Q: The target is a flowering-plant protein with a plant-type leucine-rich repeat N-terminal domain, possibly shown only in part: MSPSRDWMFQALLAVWLCSSSLLIGAQNDTATQDNITNPAEVTALGAIKQRLIDPFNNLSNWNRGDPCTSKWTGVLCFNTTKDDGYLHVQELQLLRMNLSGSLSPELGRLTYLEILDFMWNSMSGSIPKEIGNITSLKLLLLNGNQLTGPLP

The starting design is a 72-residue minibinder: MFKDSVIFEPPDDGSNYIIVRKSFYSLLKKHLKNKGIPDDVLSVTDKEIVMVTDGKRYTYDIETEEITVEDL

How does it sit?

A: Every structure and outcome here is a computed prediction, not a laboratory measurement. Binder residues 17 to 21 run alongside target K138 to N143, pairing backbone to backbone. The binder's first helix covers target I115, D117, L139 and L141, and the following loop reaches target M119 and W120. Binder F2 and I7 rest against target L151.

Q: The first candidate makes L28Q and P38V. Binder L28 lies against target L139 and L141, while P38 has no lasting contact. Is it predicted to bind more strongly?

A: No, it appears far weaker, with no reliable placement on the target. A polar glutamine probably suits those leucines poorly, though losing the rigid proline could also matter.

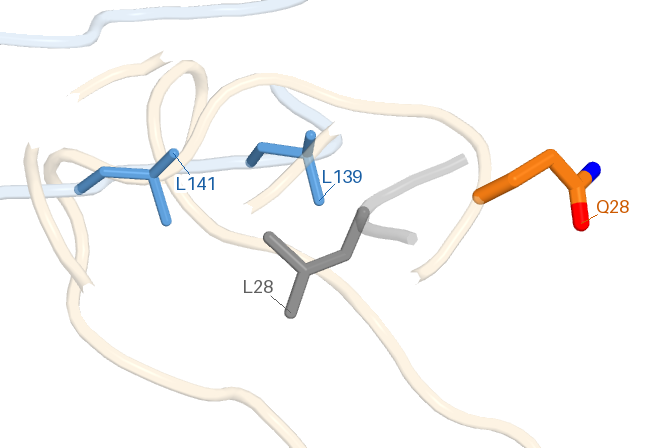
L28Q overlaid on the earlier pose near target L139 and L141, with old side chains gray, new ones orange and target residues blue. Throughout, dashed lines are the polar contacts of just the one model drawn; only those that persist from model to model count as bonds in the text.

Q: Binder N16 touches target N143 and hydrogen-bonds to the G144 backbone; I18 touches L141 and N143. Do N16Q and I18V improve predicted binding?

A: No, it stays roughly where it was, so the start remains the running best. Both replacements keep those contacts, probably because glutamine retains the amide and valine the branched, nonpolar shape.

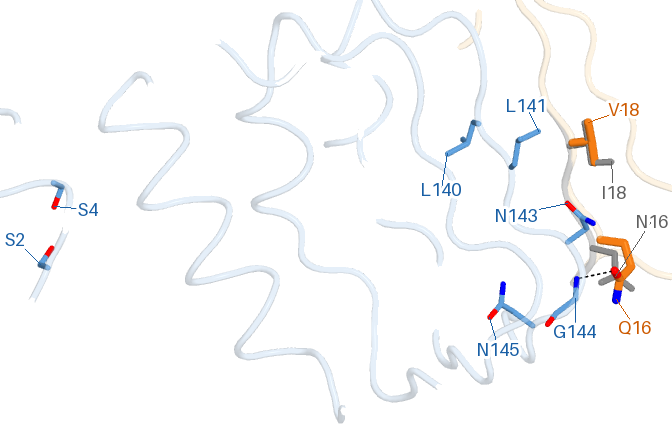
N16Q and I18V near target L141, N143 and G144.

Q: Binder Y17 touches target I127 and L151 and pairs with the L142 and N143 backbone. F24 touches target K138, and V52 has no regular partner. With Y17L, F24Y and V52L, where would predicted binding move?

A: Probably nowhere, and the edits are dropped. L17 trades I127 and L151 for side-chain contact with target L142, Y24 still meets K138, and L52 stays clear. The backbone pairing survives, which may explain the tolerance.

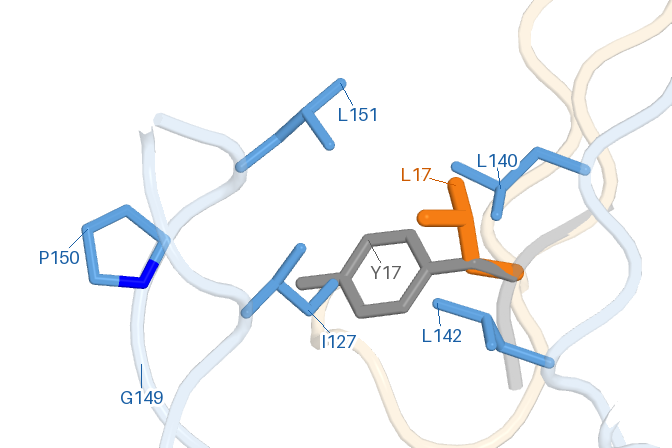
Y17L near target I127, L142 and L151.

Q: Binder L28 covers target L139 and L141; H31 touches I115, D117 and L139 and hydrogen-bonds to D117. Which way do L28T and H31N push predicted binding?

A: Sharply downward, leaving no trustworthy bound arrangement. Smaller, polar side chains plausibly cover this largely hydrophobic patch poorly, but their effects cannot be separated.

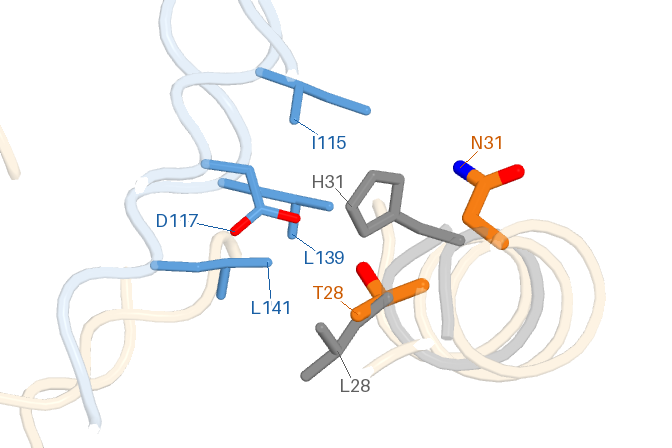
H31N and L28T overlaid on the earlier pose near target I115, D117, L139 and L141.

Q: Binder K35 touches target L95 and hydrogen-bonds to Q93 and, through its backbone, R96. I37 touches target M119 and W120, and T53 has no stable contact. Would K35F, I37D and T53V give a stronger or weaker predicted binder?

A: Much weaker, and its position becomes uncertain. Phenylalanine cannot make lysine's side-chain hydrogen bond, and aspartate brings charge to a greasy surface. Either could contribute.

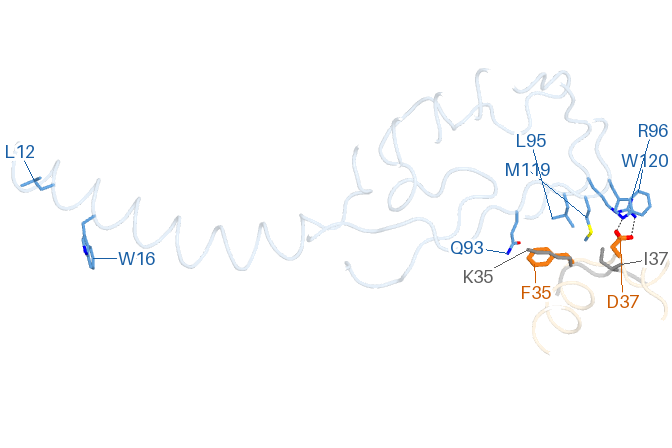
K35F and I37D near target Q93, L95, M119 and W120.

Q: Binder I19 pairs with the target L140 backbone and touches L140 and L151, while I37 meets M119 and W120. Is the I19V, I37N candidate predicted to bind more strongly?

A: No, it appears far weaker and has no dependable pose. Valine is shorter and asparagine polar, so hydrophobic contact may suffer at both sites.

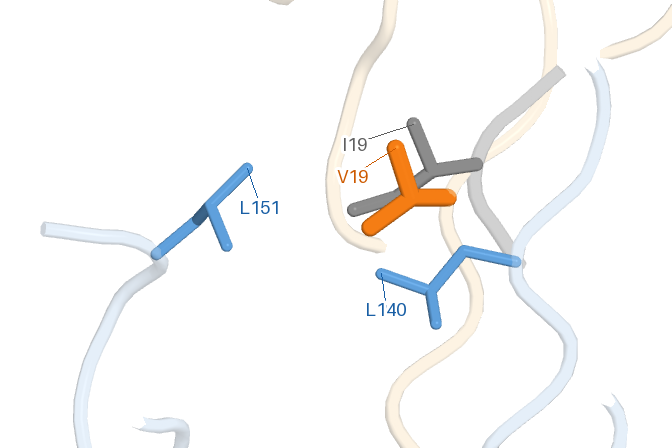
I19V near target L140 and L151.

Q: Binder L32 grazes target M119, and K35 engages Q93, L95 and R96. Do L32F and K35S help predicted binding?

A: No, it gets much worse, with no convincing complex. Serine is probably too short to reach Q93, and phenylalanine may crowd the helix.

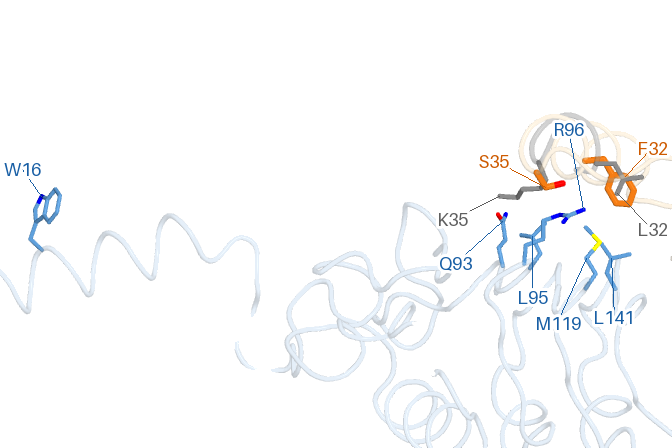
K35S and L32F near target Q93, L95, R96 and M119.

Q: Binder I19 touches target L140 and L151; L27 touches I115, K138 and L139. If the running best acquires I19L and L27R, where would predicted binding go?

A: Downward, most likely. L19 keeps its backbone pairing but loses L151. R27 forms a salt bridge with target E114 yet sits near the positive K138. Repulsion and lost packing may outweigh the bridge.

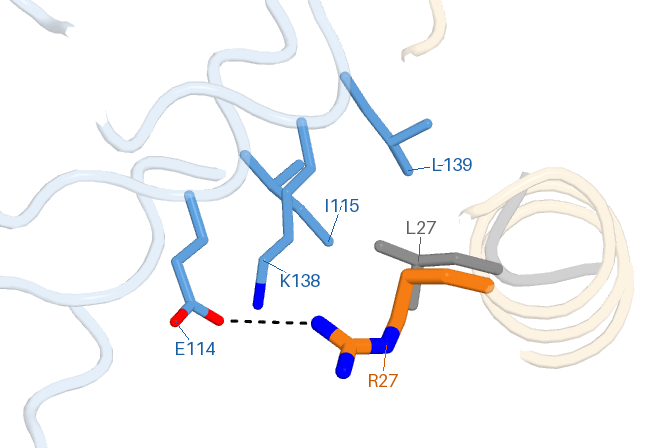
L27R near target E114, I115, K138 and L139.

Q: Binder Y17 touches target I127 and L151, while H31 and K35 hydrogen-bond to D117 and Q93 respectively. In which direction do Y17M, H31V and K35W push predicted binding?

A: Downward. M17 preserves its contacts, but V31 only brushes target I115 and L139. W35 spreads widely, reaching target D117, M119 and L141. Both hydrogen bonds disappear, and the added bulk seemingly cannot compensate.

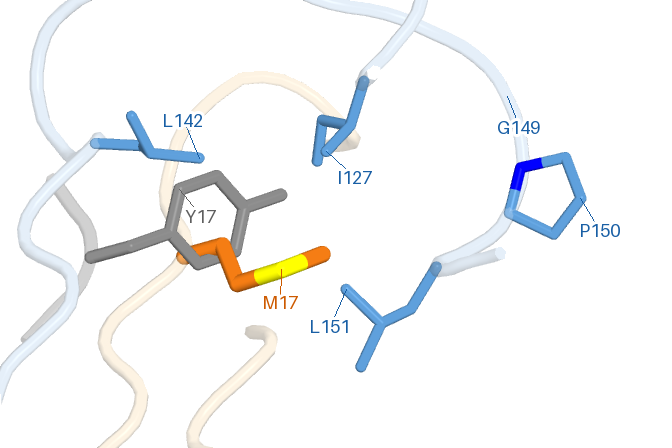
Y17M near target I127, L142 and L151.

Q: Binder E9 has no persistent contact, F24 touches target K138, and L42 skims M119 and N143. With E9R, F24E and L42F, is the predicted binder stronger or weaker?

A: Stronger, and this becomes the running best. E24 adds a salt bridge to target K138, F42 settles against M119, and R9 finds no partner. Complementary charge and fuller packing are both plausible causes.

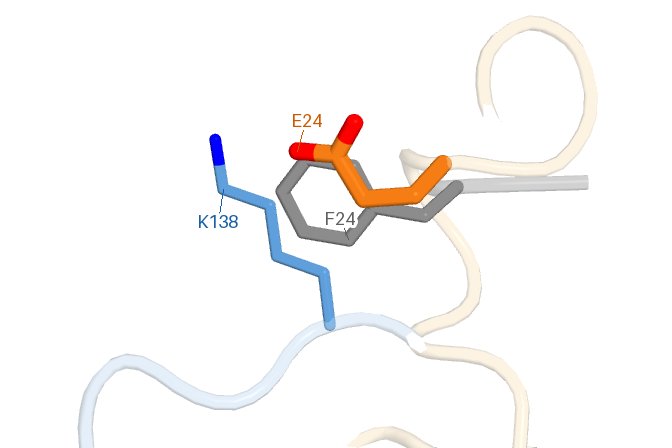
F24E beside target K138.

Q: In this design, binder D13 has no regular contact and I37 touches target W120. Is a candidate with D13E and I37L predicted to bind more strongly?

A: No, it appears weaker. E13 stays clear of the target, and L37 touches both M119 and W120, so the contacts do not explain the decline.

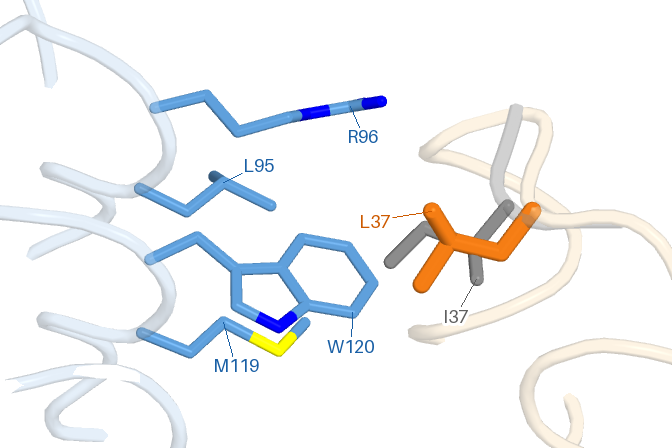
I37L near target M119 and W120.

Q: Binder E24 forms a salt bridge with target K138; H31 touches Q93 and I115 and hydrogen-bonds to D117. Do E24R and H31M improve predicted binding?

A: No, they make it far worse. R24 puts a positive charge beside K138, M31 shifts to target L141 without the D117 bond, and binder K35 loses its bond to Q93. Repulsion and lost polar contacts probably combine.

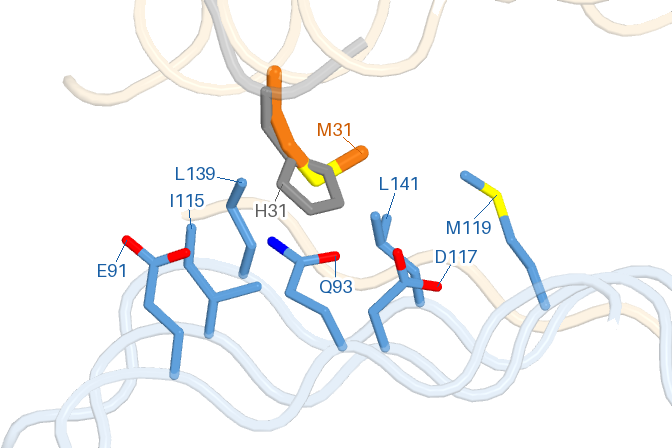
H31M near target Q93, I115, D117 and L141.

Q: Binder G14 has no lasting contact. Y17 touches target I127 and L151 and hydrogen-bonds to the L142 and L151 backbone. Where would G14P and Y17L move predicted binding?

A: Upward, most likely, and both are carried forward. L17 pairs with target L142 and N143 and still touches L151, while binder R9 gains a hydrogen bond to the target G149 backbone. P14 makes no steady contact but may stiffen the loop. Y17L appeared earlier in a neutral candidate, so proline or the changed background may matter.

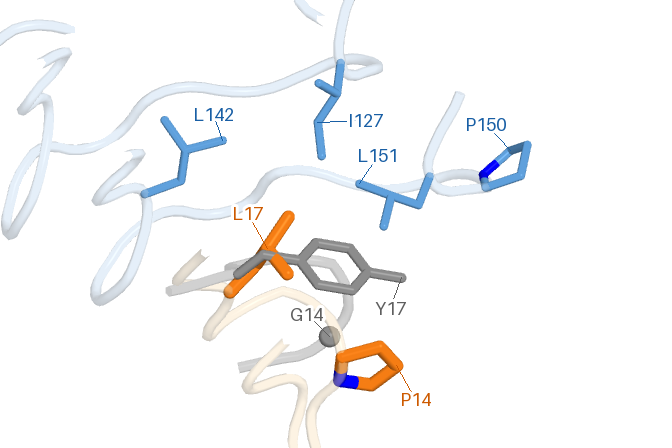
Y17L and G14P near target I127, L142 and L151.

Q: Binder S15 lightly contacts target L142, N143, N145 and L147. N16 touches N143 and bonds to G144, and I37 meets M119 and W120. Which way do S15L, N16S and I37W push predicted binding?

A: Steeply downward. L15 touches target N145 and Q146 and pairs with G144, but S16 loses its own G144 bond. W37 extends to target L95 and R96, while binder K35 loses its backbone bond to R96. The larger residues may unsettle both loops.

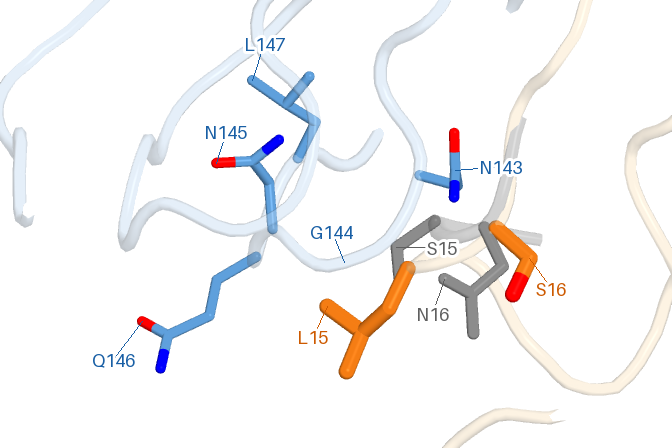
S15L and N16S near target N143, G144, N145 and Q146.

Q: With binder S15 skirting the target's L142 to L147 loop and I37 against M119 and W120, would S15F and I37L give a stronger or weaker predicted binder?

A: Much weaker. F15 meets target Q146 and L147, and L37 keeps both partners, so the contacts offer no clear cause. Both I37L candidates fare poorly, suggesting that isoleucine's shape matters.

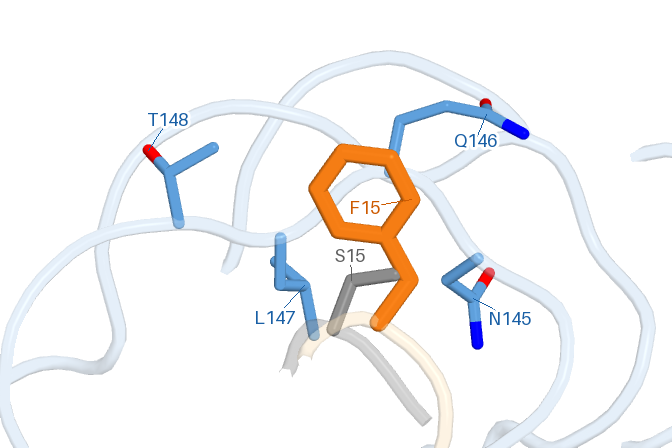
S15F near target Q146 and L147.

Q: Binder I7 touches target L151, and L32 grazes M119. Is the I7M, L32V candidate predicted to bind more strongly?

A: No, it appears weaker. M7 keeps L151, V32 falls short of the target, and binder K35 loses its backbone bond to R96. Valine's weaker preference for helices might contribute.

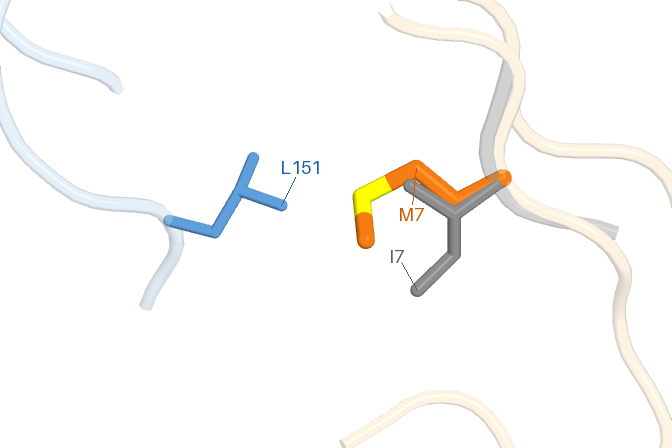
I7M beside target L151.

Q: Binder V6 has no stable contact, and I18 touches target L141 and N143. Do V6I and I18V improve predicted binding?

A: Yes, and both are kept. V18 holds the same partners and I6 gains none, so the contacts leave this unexplained. I18V was part of a neutral candidate earlier, which hints at V6I or the new background without settling it.

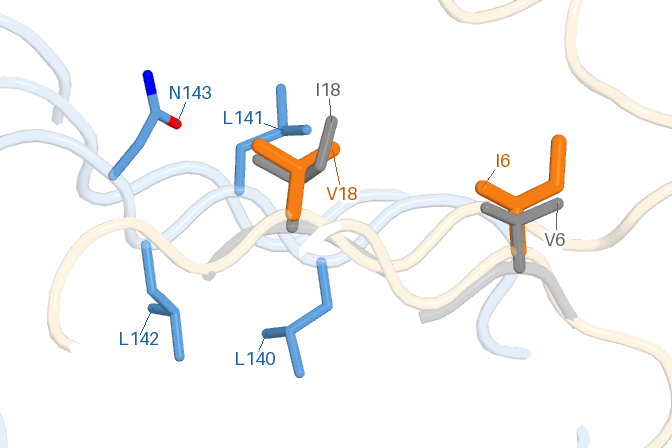
I18V and V6I near target L141 and N143.

Q: Which design is best overall?

A: That last candidate, which carries V6I, E9R, G14P, Y17L, I18V, F24E and L42F. It is predicted to bind far better than the start, with a confidently modelled interface.

Its sequence is: MFKDSIIFRPPDDPSNLVIVRKSEYSLLKKHLKNKGIPDDVFSVTDKEIVMVTDGKRYTYDIETEEITVEDL

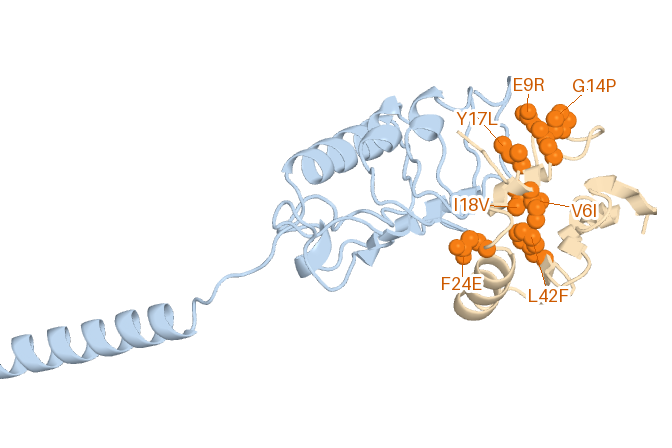
The final complex, with the target pale blue, the binder pale orange and side chains that differ from the start as orange spheres.

Q: What does this target want from a binder?

A: The predictions favor backbone pairing from binder positions 17, 19 and 21 along target K138 to N143, backed by hydrophobic side chains. These include I7 and I19 against target L151, L27 and L28 over L139, and I37 against M119 and W120, with F42 also on M119. Positions 17 and 18 accept the smaller leucine and valine.

They also favor specific polar partners: binder H31 for target D117, K35 for Q93, an amide at 16 for the G144 backbone, and an acidic residue at 24 for K138.

They disfavor positive charge near target K138, polar residues at binder 28 or 37, bulk at 15, and replacing H31 or K35. Even the conservative swaps at 19 and 37 appear only in candidates predicted to be weaker. Because every candidate combines edits, these preferences remain inferences.